An exposed patch of tryptophans and leucines, with a lysine among them, poses a double problem: a binder must cover the greasy surface while leaving the charge either solvated or paired. Here the patch belongs to an SRPBCC domain-containing protein from Verminephrobacter aporrectodeae, and its partner is a 73-residue minibinder. All structures and outcomes below are computed predictions, not measurements.

Target sequence: MTKKITTRIQMDAPVNDVWAVLADFANYPSWNPFIVEISGQCTLGASLRIAVILQPPKRQTFEATLLTLVPAQSLAWRGSWKGSTWLFCGLHQFDLRSLPNARTELTHSETFSGLLSAPIFHSIRHDTERGFGAMNAALERHLCASST

Starting binder: QPLSLSDPEEFRAAILKFKNDIRNNGSGTFDFGGFRIKYDKDDDDYMEFEFDDDVDEEDREFLELAFRGLVRQ

Folding the sequences together gives this model.
Amino acid sequence: MTKKITTRIQMDAPVNDVWAVLADFANYPSWNPFIVEISGQCTLGASLRIAVILQPPKRQTFEATLLTLVPAQSLAWRGSWKGSTWLFCGLHQFDLRSLPNARTELTHSETFSGLLSAPIFHSIRHDTERGFGAMNAALERHLCASST
Amino acid sequence: QPLSLSDPEEFRAAILKFKNDIRNNGSGTFDFGGFRIKYDKDDDDYMEFEFDDDVDEEDREFLELAFRGLVRQ
């Protein structure tokens, strides 16, 4: 069974504007209710430290590696517990598609793998889906406010 | 000793043994990598976690989440 969460949202913003927000890791604390901090460079292969809130107000941190960086198209990192991808890791992906009338579709997903992925996935699935939804909505609001 | 995550096959074998003991006997113990877990289905799903002193709170929470999920499957 594939352990994957996928959400989608269409936004009234051009793809380059959406990308600029997603790639600006330093500014995540100002808008993102789910991924509240990313420390590290937005460069391919960079080591990142990421903080999330799955169940407010609890903050959890993990290390990740930036694996995909294709401007205005795809951003992905792989997070793991204590660097052990065989034990538990998640591939967190943002995929952008340009739509007519300067709009963008975001597909926001995470694929879980490793020996403990099934039990952890079942424990966090609902909270993760809620977090993705909250982040997607906050991104749209942030882009709307910036355009005024 | 810090958590030992360097031997995937030993960890996998310990997980498999733990699951099989629960399946066959309704109870099991896990002892690997700096922590120990006891589970007993017949004692109202009793579950006990014991961590070495150097296991920080975030790791304890992660492992509790994982192993509580494991025994439910």

The binder lays its N-terminal loop and first helix against target W81, W86, L87 and L115, while its second helix runs from target T61 and K82 toward I120 and S123. Each variant is made from the working design, the best so far, and its mutations are kept only if it improves on that design.

The first variant combines F62→Y and L70→W in the second helix, where F62 rests against target W81, F88 and I120, and L70 against P119. This form is predicted to perform far worse than the starting design. No reliable bound arrangement emerges, so crowding by the larger side chains is only a guess.

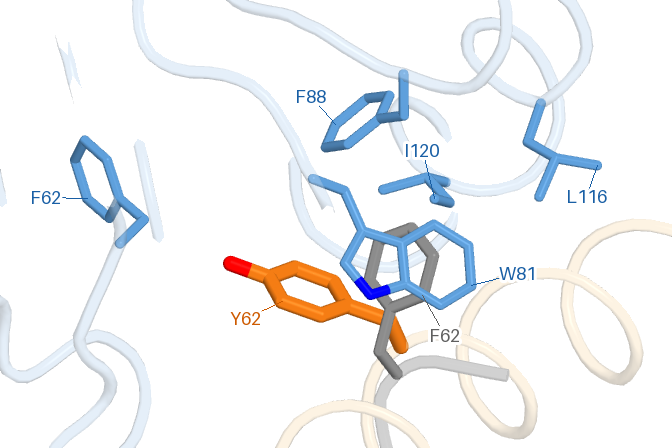
F62→Y is shown near target W81, F88 and I120, with the old side chain gray, the new one orange and the target blue. In every panel, a dashed line is a polar contact in that particular model; the text follows the consensus of the predictions, so the two can differ.

L16→E changes a first-helix residue with no lasting target contact, and E58→D shortens a second-helix residue that hydrogen-bonds to target T61. With both, predicted binding holds steady. D58 loses those bonds and only grazes target W81, which suggests that they contribute little.

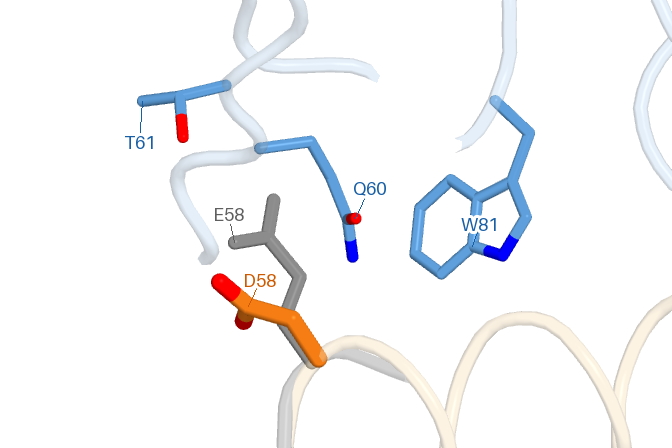
E58→D is shown beside target Q60, T61 and W81.

E58→Q and F62→Y alter the partner of target T61 and the ring lying on W81, F88 and I120. Together they yield a binder modelled as equivalent to the working design. Q58 keeps the hydrogen bonds, while Y62 retains only W81. Since tyrosine is tolerated here, suspicion for the first result shifts toward L70→W.

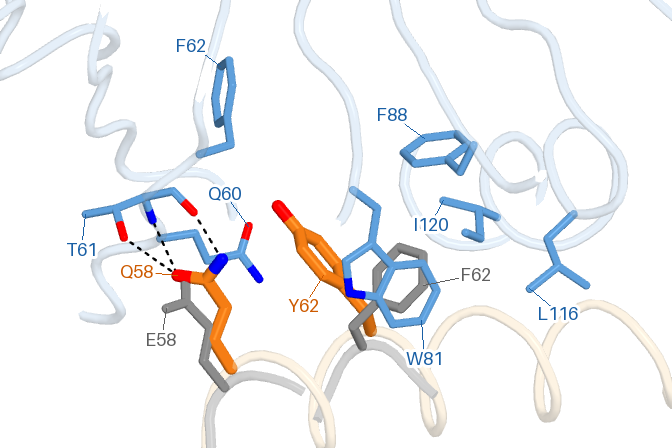
F62→Y and E58→Q appear with target T61, W81, F88 and I120.

G28→A adds a methyl group in the first strand, at a position that does not engage the target. Carrying it, the binder is unchanged in predicted binding. The alanine makes no stable contact either, which probably explains the indifference.

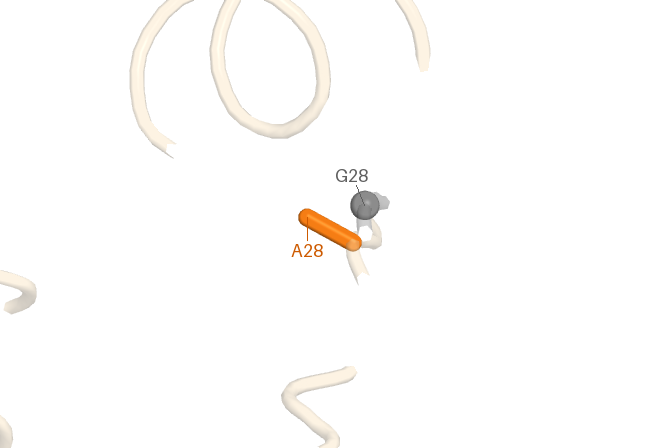
G28→A is shown with no target residue near enough to draw.

E58→M replaces the carboxylate bonded to target T61 with a nonpolar chain. The result is a computed hit comparable to the working design. Methionine lies against T61 and the target's own F62, so packing can apparently stand in for the hydrogen bonds.

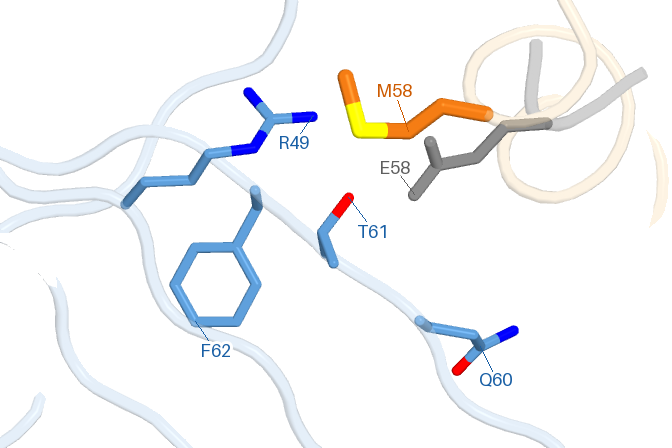
E58→M is shown among target R49, Q60, T61 and F62.

F62→I and A66→T change two residues that both touch target I120. The pair is expected to lower affinity sharply, and no dependable complex is obtained. Both new residues are β-branched and may strain the helix, but their effects cannot be separated.

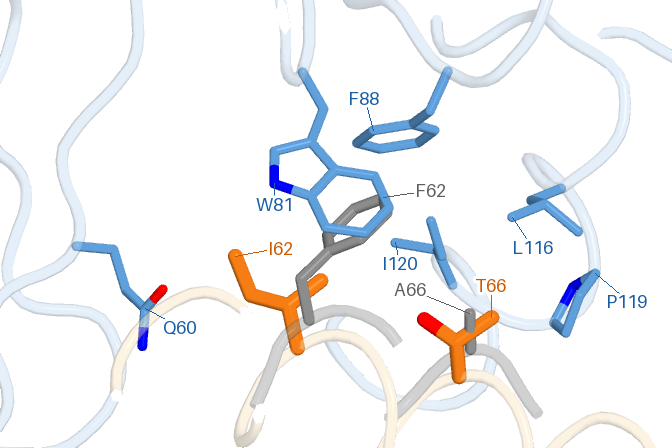
A66→T and F62→I appear with target W81, F88, L116 and I120.

I15→Y enlarges a first-helix residue that only brushes target L115 and L116. This form is predicted to perform far better and becomes the working design. Y15 settles against both leucines, probably filling space that isoleucine leaves open. Elsewhere, binder S4 meets target K82 and D56 forms a salt bridge to it, while E58 turns from T61 toward the same lysine.

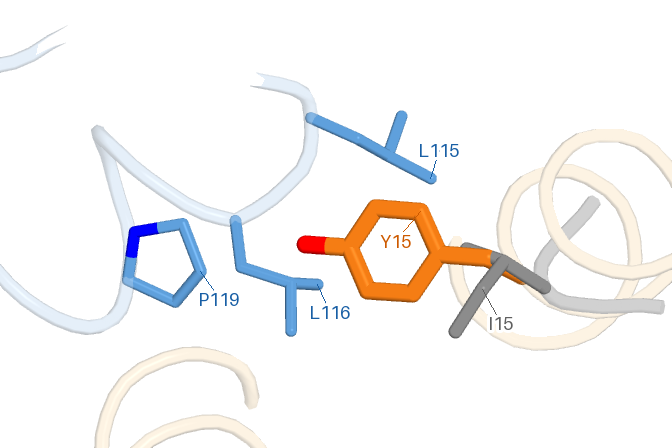
I15→Y is shown beside target L115, L116 and P119.

A66→L enlarges a second-helix methyl group that now sits against target L116 and I120. With it, predicted binding weakens. Leucine also reaches target P119, but binder F11 loses target W86 and the N-terminal loop shifts. The extra bulk seems to unseat a close fit.

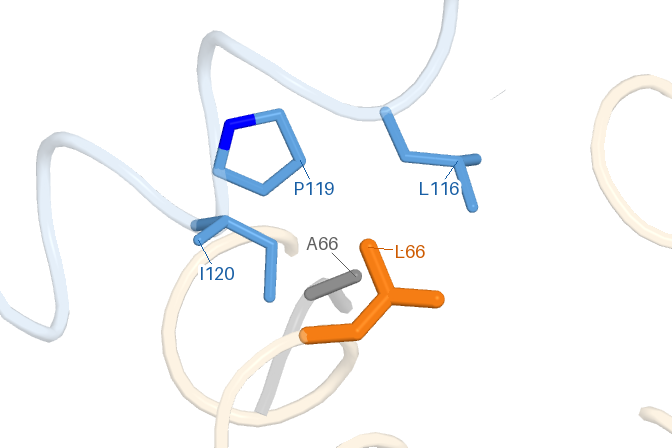
A66→L is shown against target L116, P119 and I120.

E58→Q neutralizes a residue that now leans on target W81 and pairs with K82. It yields a looser binder in the prediction. Q58 bonds to the backbone of target T61 instead, and the bridge from binder D56 to K82 also disappears. Neutral residues were tolerated here earlier, so the charge probably matters only once it has a partner.

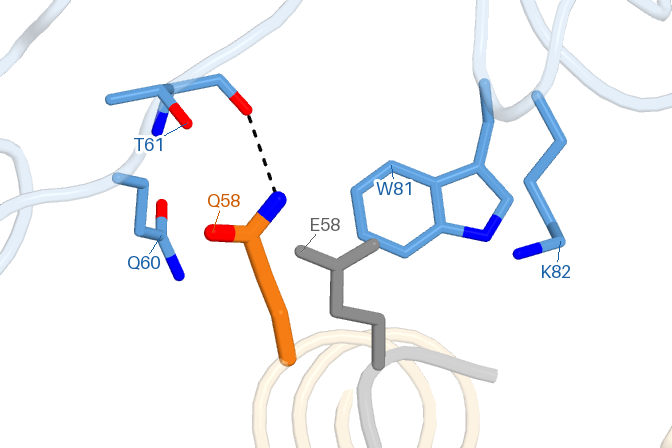
E58→Q appears with target T61, W81 and K82.

N24→K changes a first-helix residue outside the interface, and Q73→L changes the C-terminal residue, which touches target H122. Carrying both, the binder is improved in predicted binding and becomes the working design. L73 covers target A118 and P119 as well as H122, while K24 finds no partner. The wider nonpolar contact is a plausible cause, though neither mutation is tested alone.

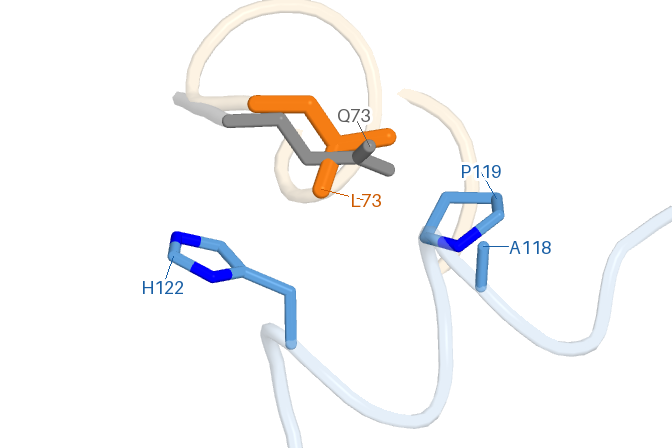
Q73→L is shown beside target A118, P119 and H122.

Y46→K, in the third strand, and E61→D, in the second helix, replace residues with no persistent target contact. The variant is computed to be a weaker hit. D61 gains a salt bridge to target K58, but binder S4 leaves K82 and D59 loses its hydrogen bond to W81. The new pairing may come at the expense of better ones, or losing Y46 may disturb the fold.

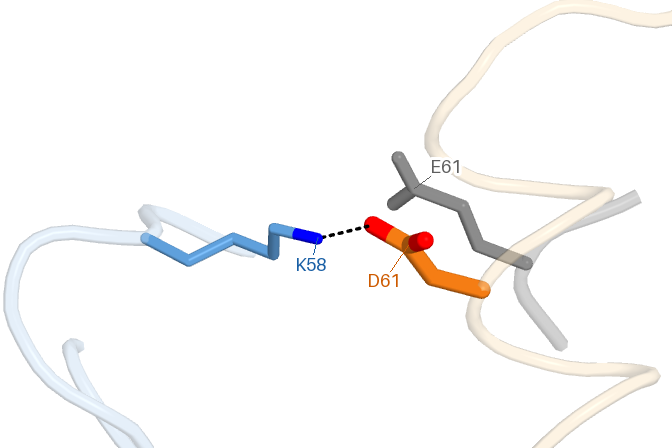
E61→D is shown with target K58.

E58→D and E61→D shorten two glutamates, of which only E58 engages the target, at W81 and K82. They are expected to lower affinity. D58 bonds to target T61 instead, and D61 again pairs with target K58. E61→D is common to this setback and the last, hinting that it draws the helix out of place.

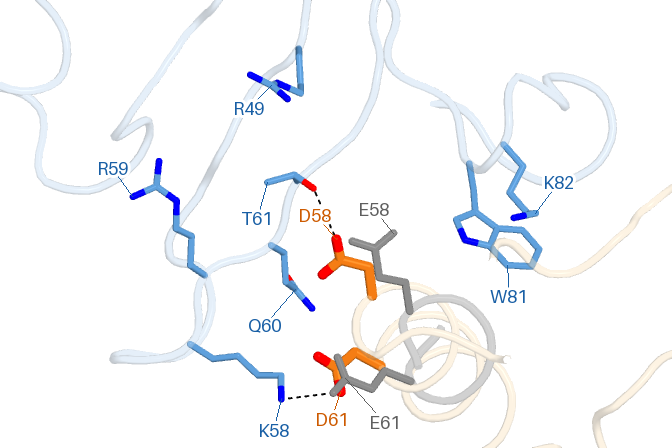
E58→D and E61→D appear with target K58, T61, W81 and K82.

S4→N alters a loop residue that touches target K82 and makes a backbone hydrogen bond to S84, while R72→A trims a second-helix residue that skims H122. This form is predicted to perform worse. N4 has no stable hold on the target, neighboring leucines shift onto target W81, and binder D56 loses its salt bridge, suggesting a rearranged loop.

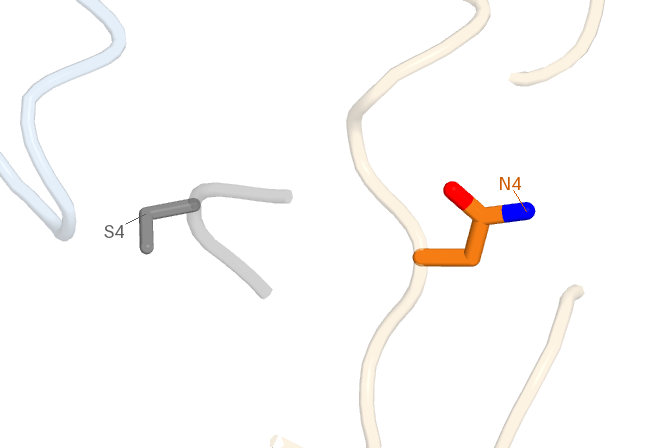
S4→N is shown with the old binder laid onto the new pose and no target residue near enough to draw.

E58→D alone shortens the acid that meets target W81 and K82. With it, modelled binding holds steady. D58 keeps W81 but not the salt bridge, so negative charge near the lysine, with that packing, may suffice. The earlier loss with two aspartates therefore appears to require E61→D.

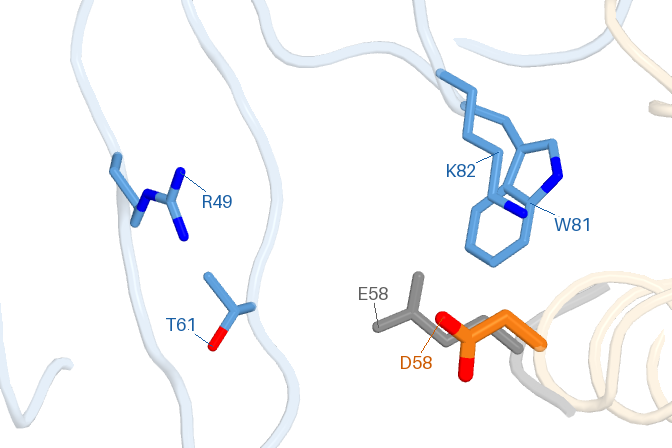
E58→D is shown among target R49, T61, W81 and K82.

R72→A alone removes the long side chain that skims target H122. It yields a binder predicted to match the working design. Alanine makes the same glancing contact, which points to S4→N as the liability in the earlier pair.

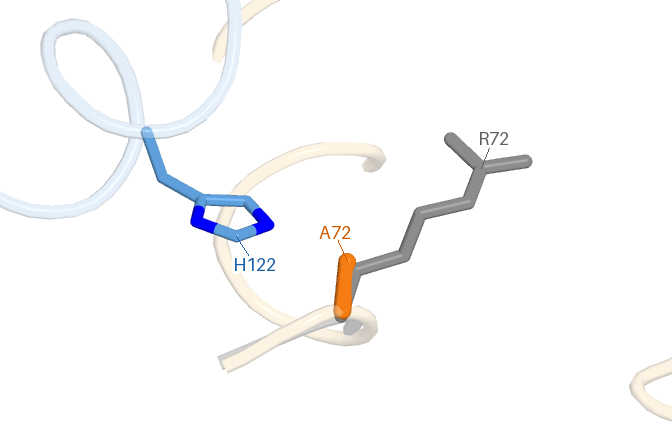
R72→A is shown beside target H122.

F11→W enlarges the first-helix ring lying on target W86, L87 and L115, and D56→Y removes a loop acid paired with K82. Carrying both, the binder is impaired in predicted binding. W11 keeps the same partners, whereas Y56 has none. The lost salt bridge is a likely cost, although the larger ring may contribute.

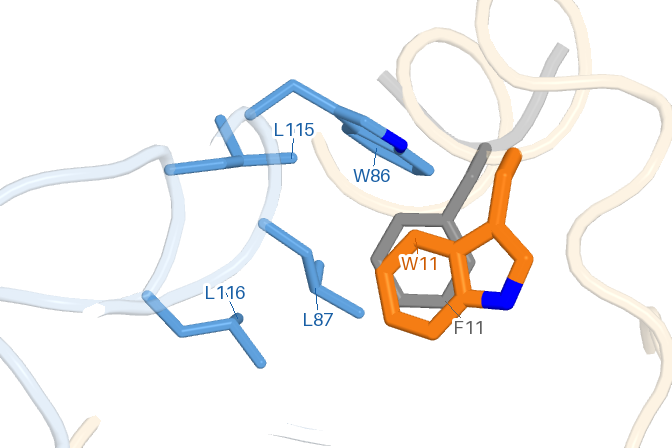
F11→W appears with target W86, L87, L115 and L116.

D59→H replaces a second-helix acid that hydrogen-bonds to target W81 and pairs with K82. The variant is computed to be a weaker hit. Histidine touches both residues but makes neither polar interaction, and binder D56 also loses K82. Mere contact seems a poor substitute for this carboxylate.

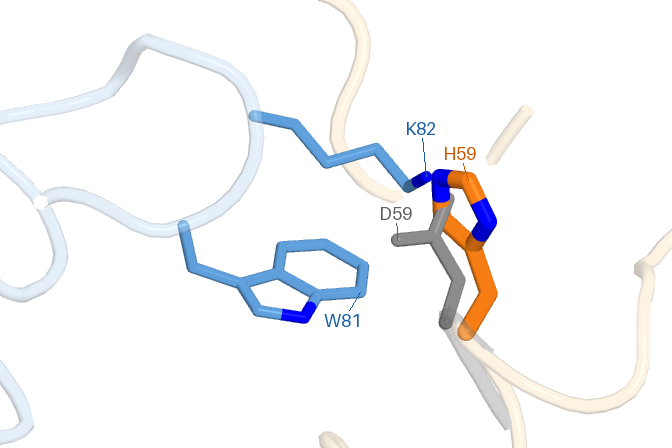
D59→H is shown beside target W81 and K82.

F11→I removes the ring on target W86, L87 and L115, while A66→W puts an indole where alanine meets L116 and I120. The pair is expected to lower affinity greatly. I11 retains only W86, and W66 adds target P119, as leucine did. Lost coverage at one position and crowding at the other could both be responsible.

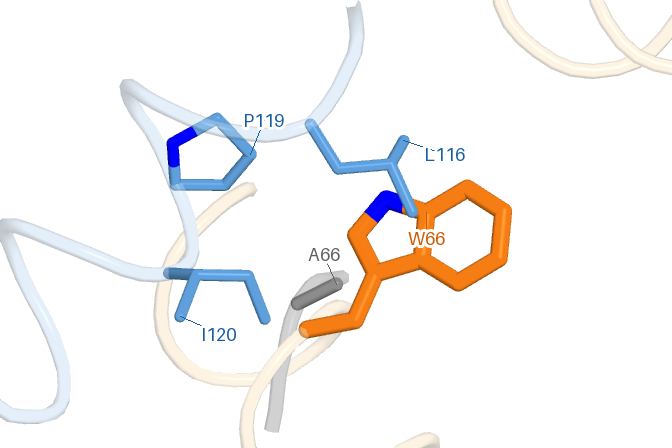
A66→W is shown against target L116, P119 and I120.

L70→A trims a second-helix residue now in only faint contact with target P119. This form is predicted to perform far worse. A70 sits against P119, while binder S4 and D56 let go of target K82. The local contacts do not explain so large a loss; leucine may support the binder's own fold.

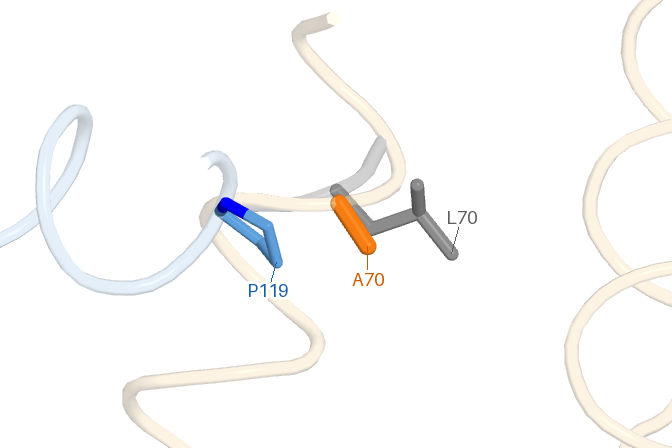
L70→A is shown beside target P119.

The best design overall carries I15→Y, N24→K and Q73→L. Its interface is confidently modelled, and it is predicted to bind far better than the start.

Final binder: QPLSLSDPEEFRAAYLKFKNDIRKNGSGTFDFGGFRIKYDKDDDDYMEFEFDDDVDEEDREFLELAFRGLVRL

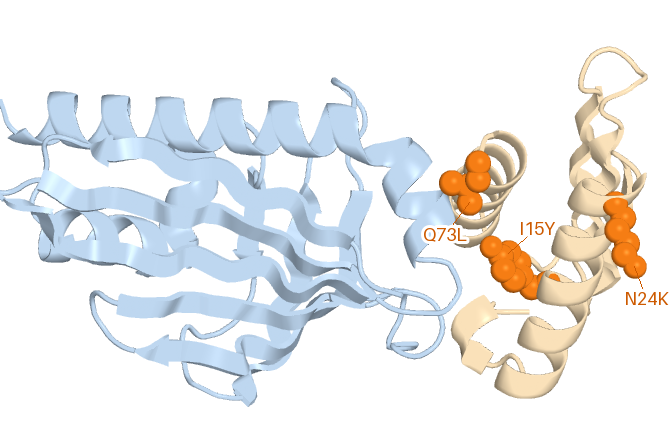
The final complex is shown with the target pale blue, the binder pale orange and the side chains that differ from the start as orange spheres.

Against this target, the predictions favor broad, closely fitted nonpolar coverage. Binder F11 and Y15 cover target W86, L87, L115 and L116, and an aromatic ring at binder position 62 lies on W81. Position 66 is best left small, position 70 is best kept as leucine, and a leucine at 73, introduced together with K24, extends the coverage to target A118 and P119.

Around target K82, the predictions favor acids at binder positions 56, 58 and 59, with serine at 4; either acid serves at 58. They argue against neutralizing this cluster, adding bulk at 66 and, less certainly, placing tryptophan at 70 or aspartate at 61. A new contact appears worthwhile only when the rest of the interface stays well seated.